The target was a response regulator receiver domain-containing protein from Salinimicrobium.

Target sequence: MNTDVVIIDDDAVVLFLHKILVEKSPLSSALFCFDNGNDAYSYLCNRTTNEPLLVLLDINMPGMSGWDLLDKISQEQCDNNVWVVMVTSSINSSDKERAAKYSRVIEYLEKPLSKEACETLHSRVQHLLHS

Starting minibinder sequence: MIEEMKFRTKDGIPFSIILDEERGELEARMPKSKDVEALVKLARELVMLMKSLETKRLKIIVEDEDTKETFEYDEDEDEEEFIEKFRKEVEEEQ

A model of the two together, with the target as the first chain:
Amino acid sequence: MNTDVVIIDDDAVVLFLHKILVEKSPLSSALFCFDNGNDAYSYLCNRTTNEPLLVLLDINMPGMSGWDLLDKISQEQCDNNVWVVMVTSSINSSDKERAAKYSRVIEYLEKPLSKEACETLHSRVQHLLHS
Amino acid sequence: MIEEMKFRTKDGIPFSIILDEERGELEARMPKSKDVEALVKLARELVMLMKSLETKRLKIIVEDEDTKETFEYDEDEDEEEFIEKFRKEVEEEQ
Repeated sequence: MNTDVVIIDDDAVVLFLHKILVEKSPLSSALFCFDNGNDAYSYLCNRTTNEPLLVLLDINMPGMSGWDLLDKISQEQCDNNVWVVMVTSSINSSDKERAAKYSRVIEYLEKPLSKEACETLHSRVQHLLHS
Repeated sequence: MIEEMKFRTKDGIPFSIILDEERGELEARMPKSKDVEALVKLARELVMLMKSLETKRLKIIVEDEDTKETFEYDEDEDEEEFIEKFRKEVEEEQ
């Protein structure tokens, strides 16, 4: 099964790392990278494919934060097959509890992601596609 | 062959990366800059990148039209010692 992946992170080095890890994994059939929330949101609003979508979303970005974008995704009448992984430089319980309140959020992870994290996410998405 | 990939930091510093997976080598090029803290921040991120990709060596090249300085970091070296050396050398270029 094919899943599109969007990576959103304003840190160029992190964005590059996650791009390489996702490209080497079975996680995605198409990969899109954005260094800001506004460009990412424009892509999401203009998306013409019905492929399932996984969004790897950095929490702390200037301008439109990861939370701001998550709120917009949650409010829009987008595809039902949009899932979000929240990604942070530092885990904390308050943000974890906040992320858990969004039904589209399937994971809350610390960056940088690992090869193992990408493999785990692949298994999660495959399970969700069968449910 | 491995292609040079070009980026820009949040601080506006352009840099490029060459990844040689077979040799386990990561090479980055960045300009000389008076913003020493921005260069140091980038160097720290490149060390993180090297470790996350499980490469063995990092080479950072700081250059302008006339000069270049090369810094090498090996997976067995102390990161903070490397960063302090890097900071001192790039400060001297002021």

All structures and binding outcomes here were estimated computationally, and none has been measured.

The predicted outcome for Lys10Thr/Ile17Tyr, against the starting design as incumbent, was a large loss. The binder's loop residue Lys10 had met target Asp10 and Asp11, forming a salt bridge with the former, while its Ile17, on the second strand, had rested against target Phe16. The variant could not be placed reliably, leaving the damage unassigned.

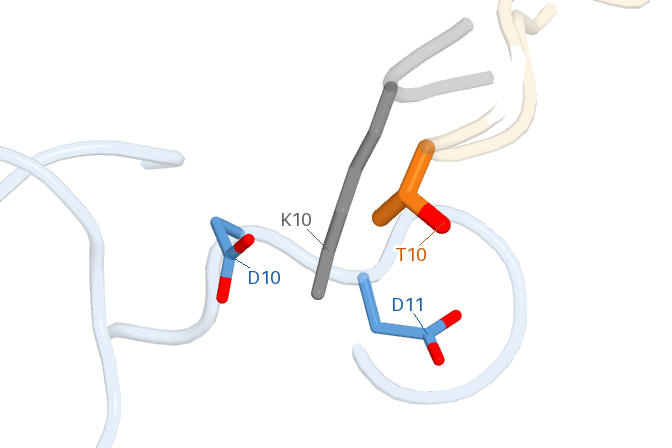
Lys10Thr is shown near target Asp10 and Asp11, with the old side chain gray, the new one orange and target residues blue. Each close-up shows one of several predicted models, with close polar atoms joined by dashes; the discussion ignores those that don't recur across predictions.

The modelled affinity of Ile17Thr/Glu21His trailed the incumbent's by far. It shrank the hydrophobic side chain facing target Phe16 and removed the loop carboxylate paired with target Lys24. Again no dependable complex emerged, and either change could have been responsible.

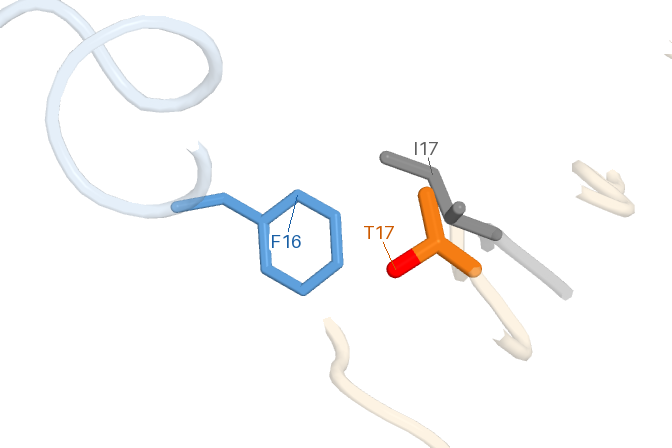
Ile17Thr is shown beside target Phe16.

Phe15Val/Leu19Trp, both on the second strand, improved predicted binding and became the incumbent. Valine gave up the phenylalanine's contacts with target Ala12 and Val13, but tryptophan reached target Phe16, Ile20 and Lys24, where leucine had made no consistent contact. Binder Met1 and Glu3 also engaged, while Phe7 left target Phe16 and Lys10 left target Asp11. A broad ring covering exposed hydrophobic surface plausibly explained the gain, though neither change was tried alone.

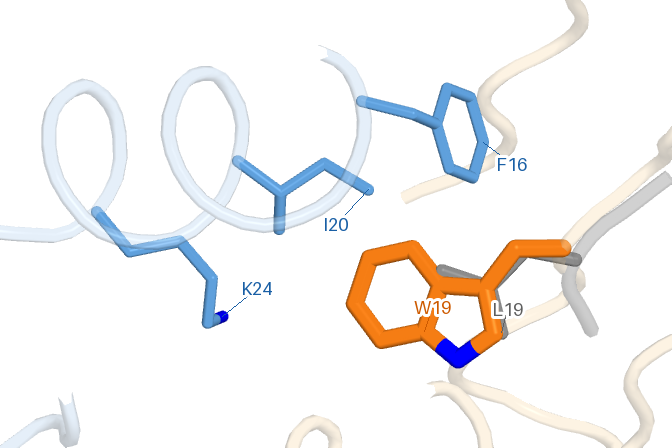
Leu19Trp is shown with target Phe16, Ile20 and Lys24.

Glu21Asp/Glu45Lys did essentially nothing to predicted binding and was not kept. The shorter aspartate still paired with target Lys24. On the binder's first helix, Lys45 turned a like-charge encounter with target Asp11 into a salt bridge but lost contact with target Val13, perhaps an even trade.

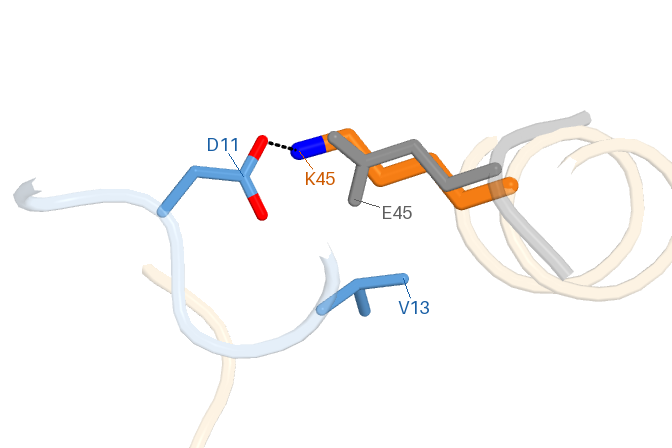
Glu45Lys is shown near target Asp11 and Val13.

For Ile17Gln, the computed result was a loss. Glutamine still lay against target Phe16, so the contacts alone did not explain it. A polar amide probably suited that aromatic neighbor less well than a branched hydrocarbon.

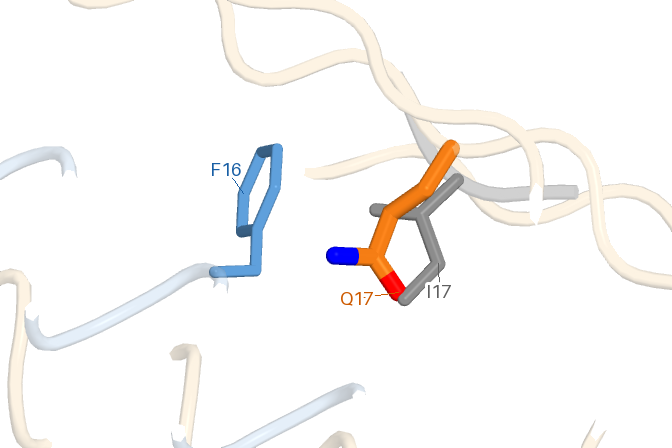
Ile17Gln is shown against target Phe16.

The predicted affinity of Phe7Arg exceeded the incumbent's, and the change was carried forward. Phenylalanine, on the first strand, had touched target Ala12 and Val13. Arginine kept Ala12, traded Val13 for Leu15 and formed a salt bridge with target Asp35, while binder Lys10 regained target Asp11. Its long aliphatic stem and charged tip seemed well suited to a hydrophobic patch bordered by an acid.

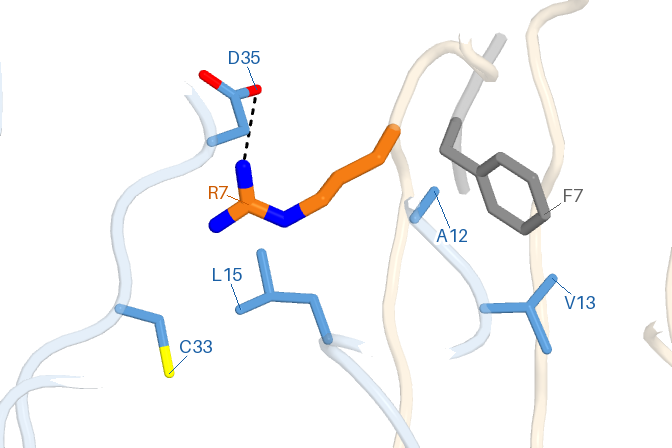
Phe7Arg is shown among target Ala12, Val13, Leu15 and Asp35.

Ile17Gln, retried on this incumbent, sharply worsened modelled binding. Glutamine now only grazed target Phe16, binder Arg7 lost target Leu15 and Asp35, and binder Lys10 sat less closely against target Asp10. Isoleucine apparently helped seat neighboring parts of the interface too.

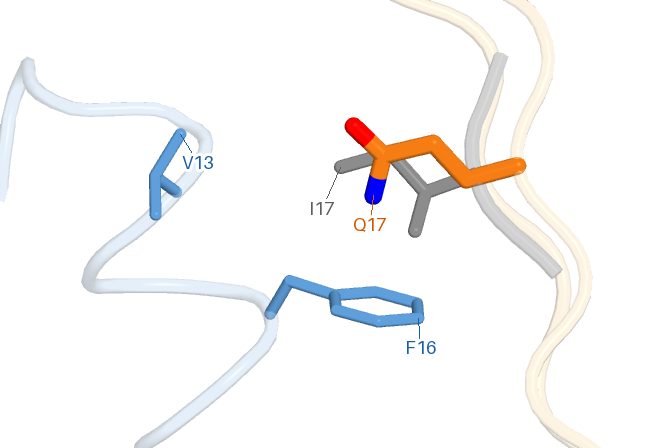
Ile17Gln is shown near target Val13 and Phe16.

Lys10Asp/Leu53Lys greatly reduced predicted binding. It put an acid where lysine had faced target Asp10 and Asp11, and a charge where leucine, on the first helix, had covered target Leu17 and Ile20. Both looked chemically unfavorable, but without a credible bound model their effects could not be separated.

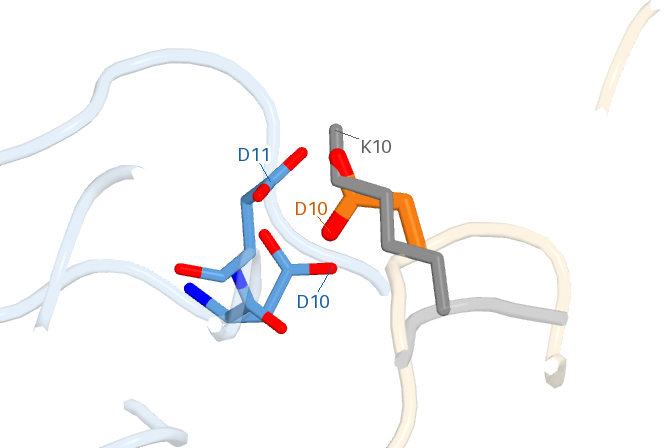
Lys10Asp is shown near target Asp10 and Asp11.

Leu49Val was a wash in the predictions, so leucine stayed. The smaller helix residue kept target Val13 and Leu17 but no longer reached Phe16. Binder Met48 picked up target Leu17, possibly compensating.

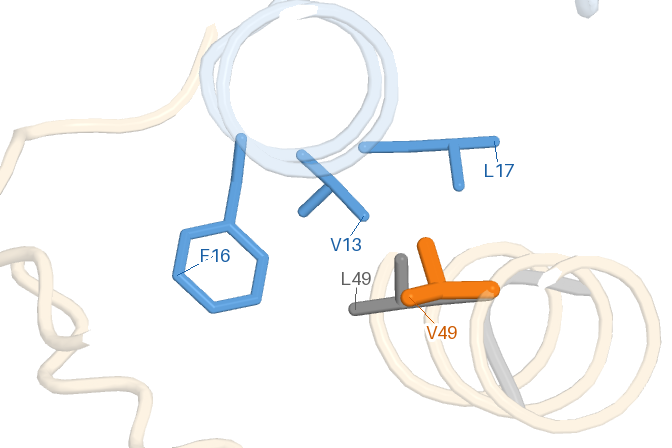
Leu49Val is shown with target Val13, Phe16 and Leu17.

The computed affinity of Glu3Phe/Glu21Asp fell below the incumbent's. On the first strand, phenylalanine retained target Phe16 and Ile20, added Lys24 and removed a like charge near target Glu23, while Asp21 preserved its salt bridge. However, binder Met1 lost target Lys24, and Met5 moved from target Ala12 to Leu15. These exchanges did not clearly account for the decline.

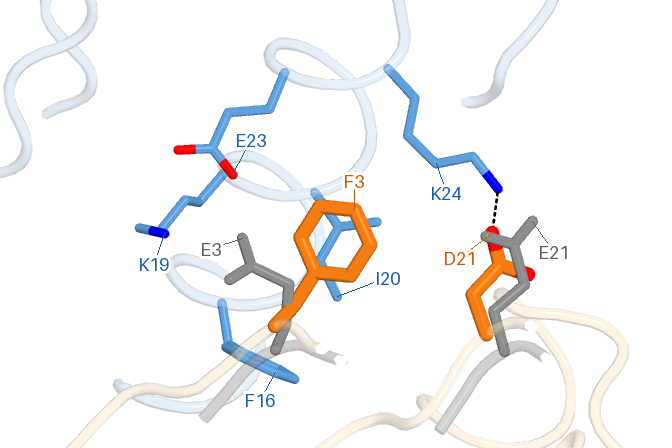
Glu3Phe/Glu21Asp is shown with target Phe16, Ile20, Glu23 and Lys24.

Leu42Gln/Glu45Arg made predicted binding much worse. Position 42 only brushed target Val13 before and after, whereas Arg45 kept Val13 and formed a salt bridge with target Asp11. Meanwhile binder Lys10 lost that aspartate and Trp19 lost target Lys24. Arginine may have displaced the lysine, or glutamine may have unsettled the binder's own fold.

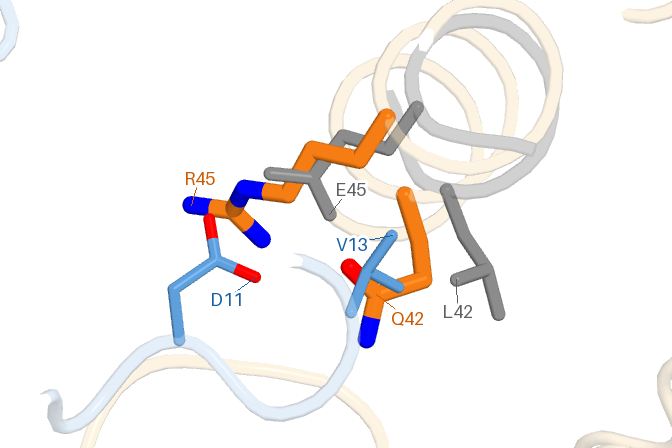
Leu42Gln/Glu45Arg is shown near target Asp11 and Val13.

Glu3Asn/Glu45Tyr cut modelled binding heavily. Asparagine lost the glutamate's contacts with target Phe16 and Ile20, and tyrosine lay against target Val13 and Val14. The binder shifted, bringing Lys10 to the backbone of target Asn60 and Ser52 to target Leu21, but pulling Met1 from target Lys24 and Arg7 from target Leu15 and Asp35. The new contacts apparently could not replace the old.

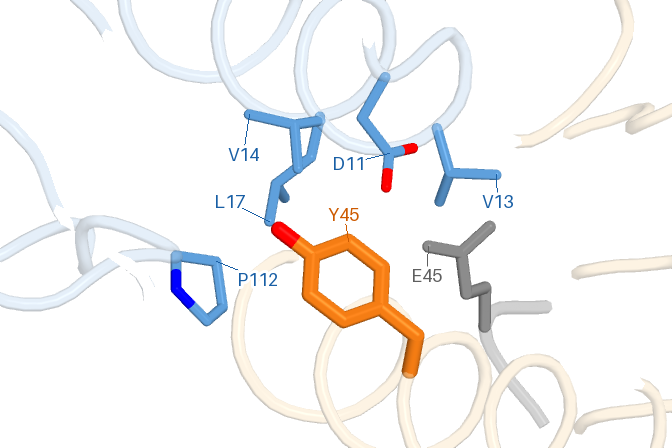
Glu45Tyr is shown with target Asp11, Val13, Val14, Leu17 and Pro112.

The predicted outcome for Glu3Phe/Met48Trp was a draw, and the incumbent stood. Where methionine on the first helix had touched target Pro112, tryptophan also covered Val13, Val14 and Leu17. Binder Met5 exchanged target Ala12 for Leu15 and Lys19, and Arg7 hydrogen-bonded to the backbone of target Cys33. Phe3 again reached target Lys24, but binder Met1 and Trp19 both lost it, so crowding there may have offset the added coverage.

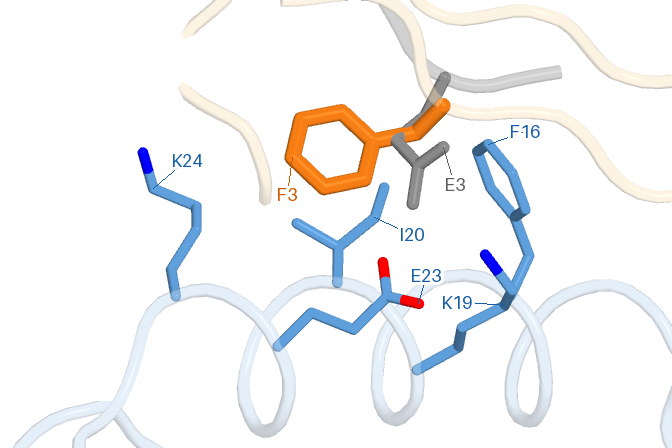
Glu3Phe is shown among target Phe16, Lys19, Ile20, Glu23 and Lys24.

The affinity modelled for Met5Leu/Lys10Arg was lower than the incumbent's. Leucine, on the first strand, kept methionine's contacts with target Ala12 and Phe16. Arginine lost target Asp11 but retained the Asp10 salt bridge, added one to target Asp58 and hydrogen-bonded to the backbone of target Asn60. The contacts offered no obvious cause.

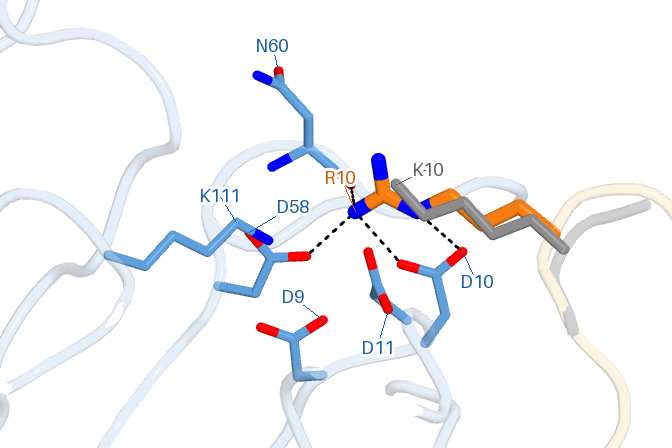
Lys10Arg is shown with target Asp10, Asp11, Asp58 and Asn60.

Arg8Gly/Leu46Lys badly weakened predicted binding. The original residues had only skimmed target Ala12 and Val13, respectively. Glycine made no lasting contact and the new lysine remained marginal, yet binder Arg7 lost target Leu15 and Lys10 lost its salt bridge to target Asp10. A flexible glycine in the strand, or a charge replacing a helix leucine, may have disturbed the supporting fold.

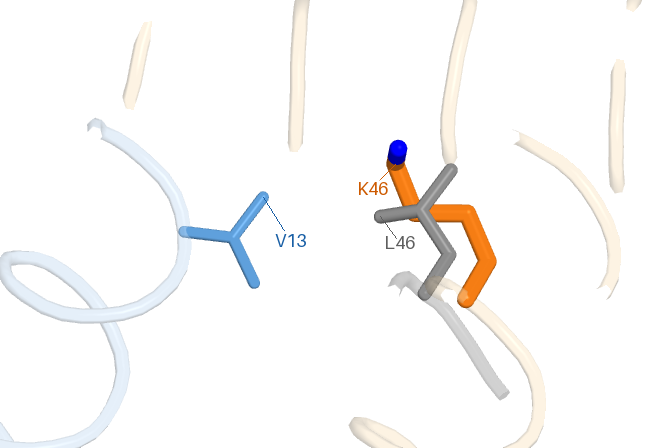
Leu46Lys is shown near target Val13.

Lys10Arg alone left computed binding essentially unchanged and was not adopted. It again exchanged target Asp11 for Asp58 and the Asn60 backbone, keeping Asp10 and staying near the like-charged target Lys111. Either basic residue seemed to serve, which pointed to Met5Leu as the likelier liability in the earlier pair.

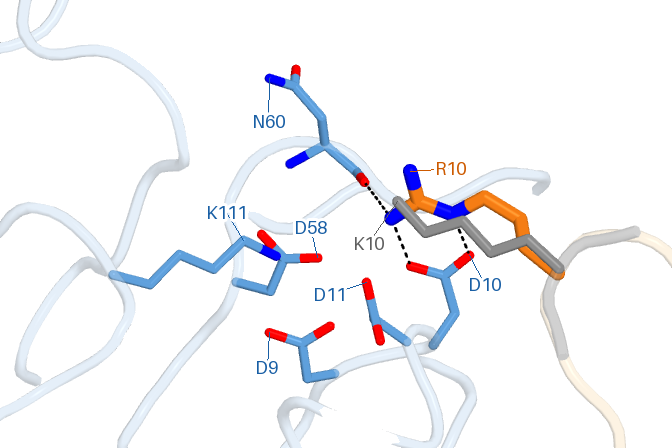
Lys10Arg is shown among target Asp10, Asp11, Asp58, Asn60 and Lys111.

Met5Leu/Arg8Val registered as a predicted loss. Leucine kept target Phe16 but this time missed Ala12, and valine gave up arginine's faint contact with that alanine. Both variants carrying Met5Leu had declined, suggesting that the flexible methionine fitted better, although the change was never isolated.

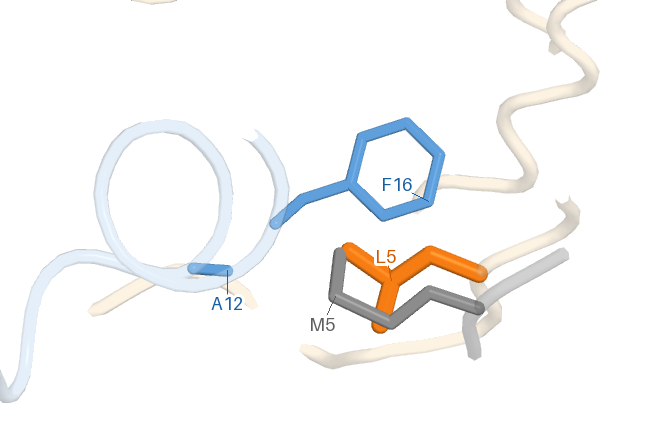
Met5Leu is shown beside target Ala12 and Phe16.

The predicted affinity of Glu4Ile roughly equalled the incumbent's, and glutamate stayed. Both side chains, on the first strand, merely skirted target Phe16, so the added hydrophobicity probably had little to act on.

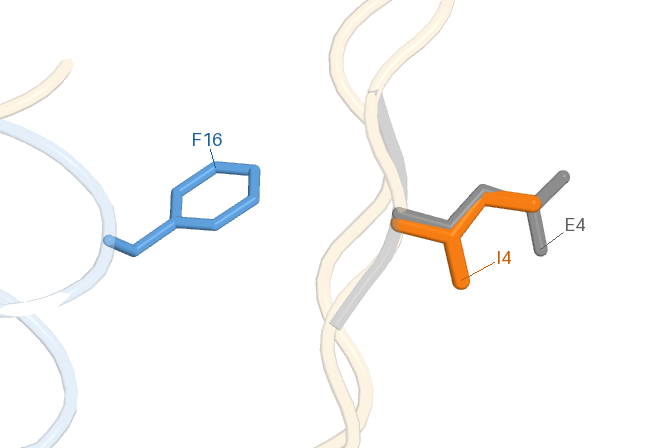
Glu4Ile is shown near target Phe16.

The best design overall was Phe7Arg/Phe15Val/Leu19Trp, with a confidently modelled interface and far better predicted binding than the start.

Final sequence: MIEEMKRRTKDGIPVSIIWDEERGELEARMPKSKDVEALVKLARELVMLMKSLETKRLKIIVEDEDTKETFEYDEDEDEEEFIEKFRKEVEEEQ

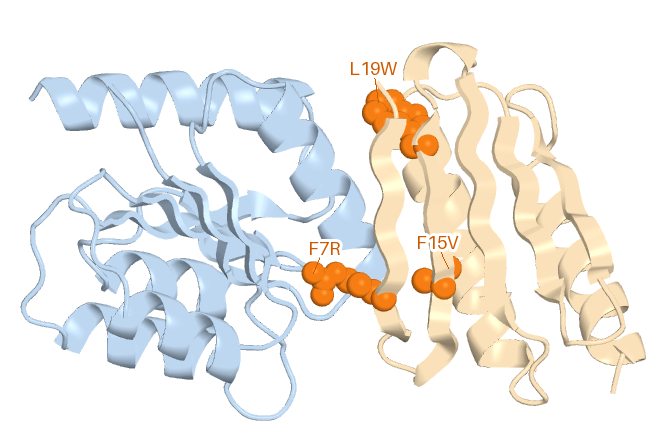
The final complex is shown with the target pale blue, the binder pale orange and the side chains that differ from the start as orange spheres.

The predictions favored nonpolar cover for the target's helical face, from Ala12 and Val13 through Phe16 and Leu17 to Ile20. The binder supplied it with Met5, Ile17 and a large aromatic at position 19 on its strands, and with Leu49 and Leu53 on its helix, where Met48 also reached target Pro112. Position 49 tolerated valine, whereas every variant replacing Ile17 fared worse.

Around that patch, the predictions favored complementary charges on the binder: arginine at position 7 for target Asp35, lysine or arginine at 10 for target Asp10, and an acid at 21 for target Lys24. Variants adding a salt bridge from position 45 or aromatic bulk at 3 or 48 brought no net gain. The predictions argued chiefly against a polar side chain at 17. Less certainly, since these changes came in pairs, they argued against removing the positive charge at 10, replacing Met5 with leucine, or putting polar residues in place of the helix leucines, even those that hardly met the target.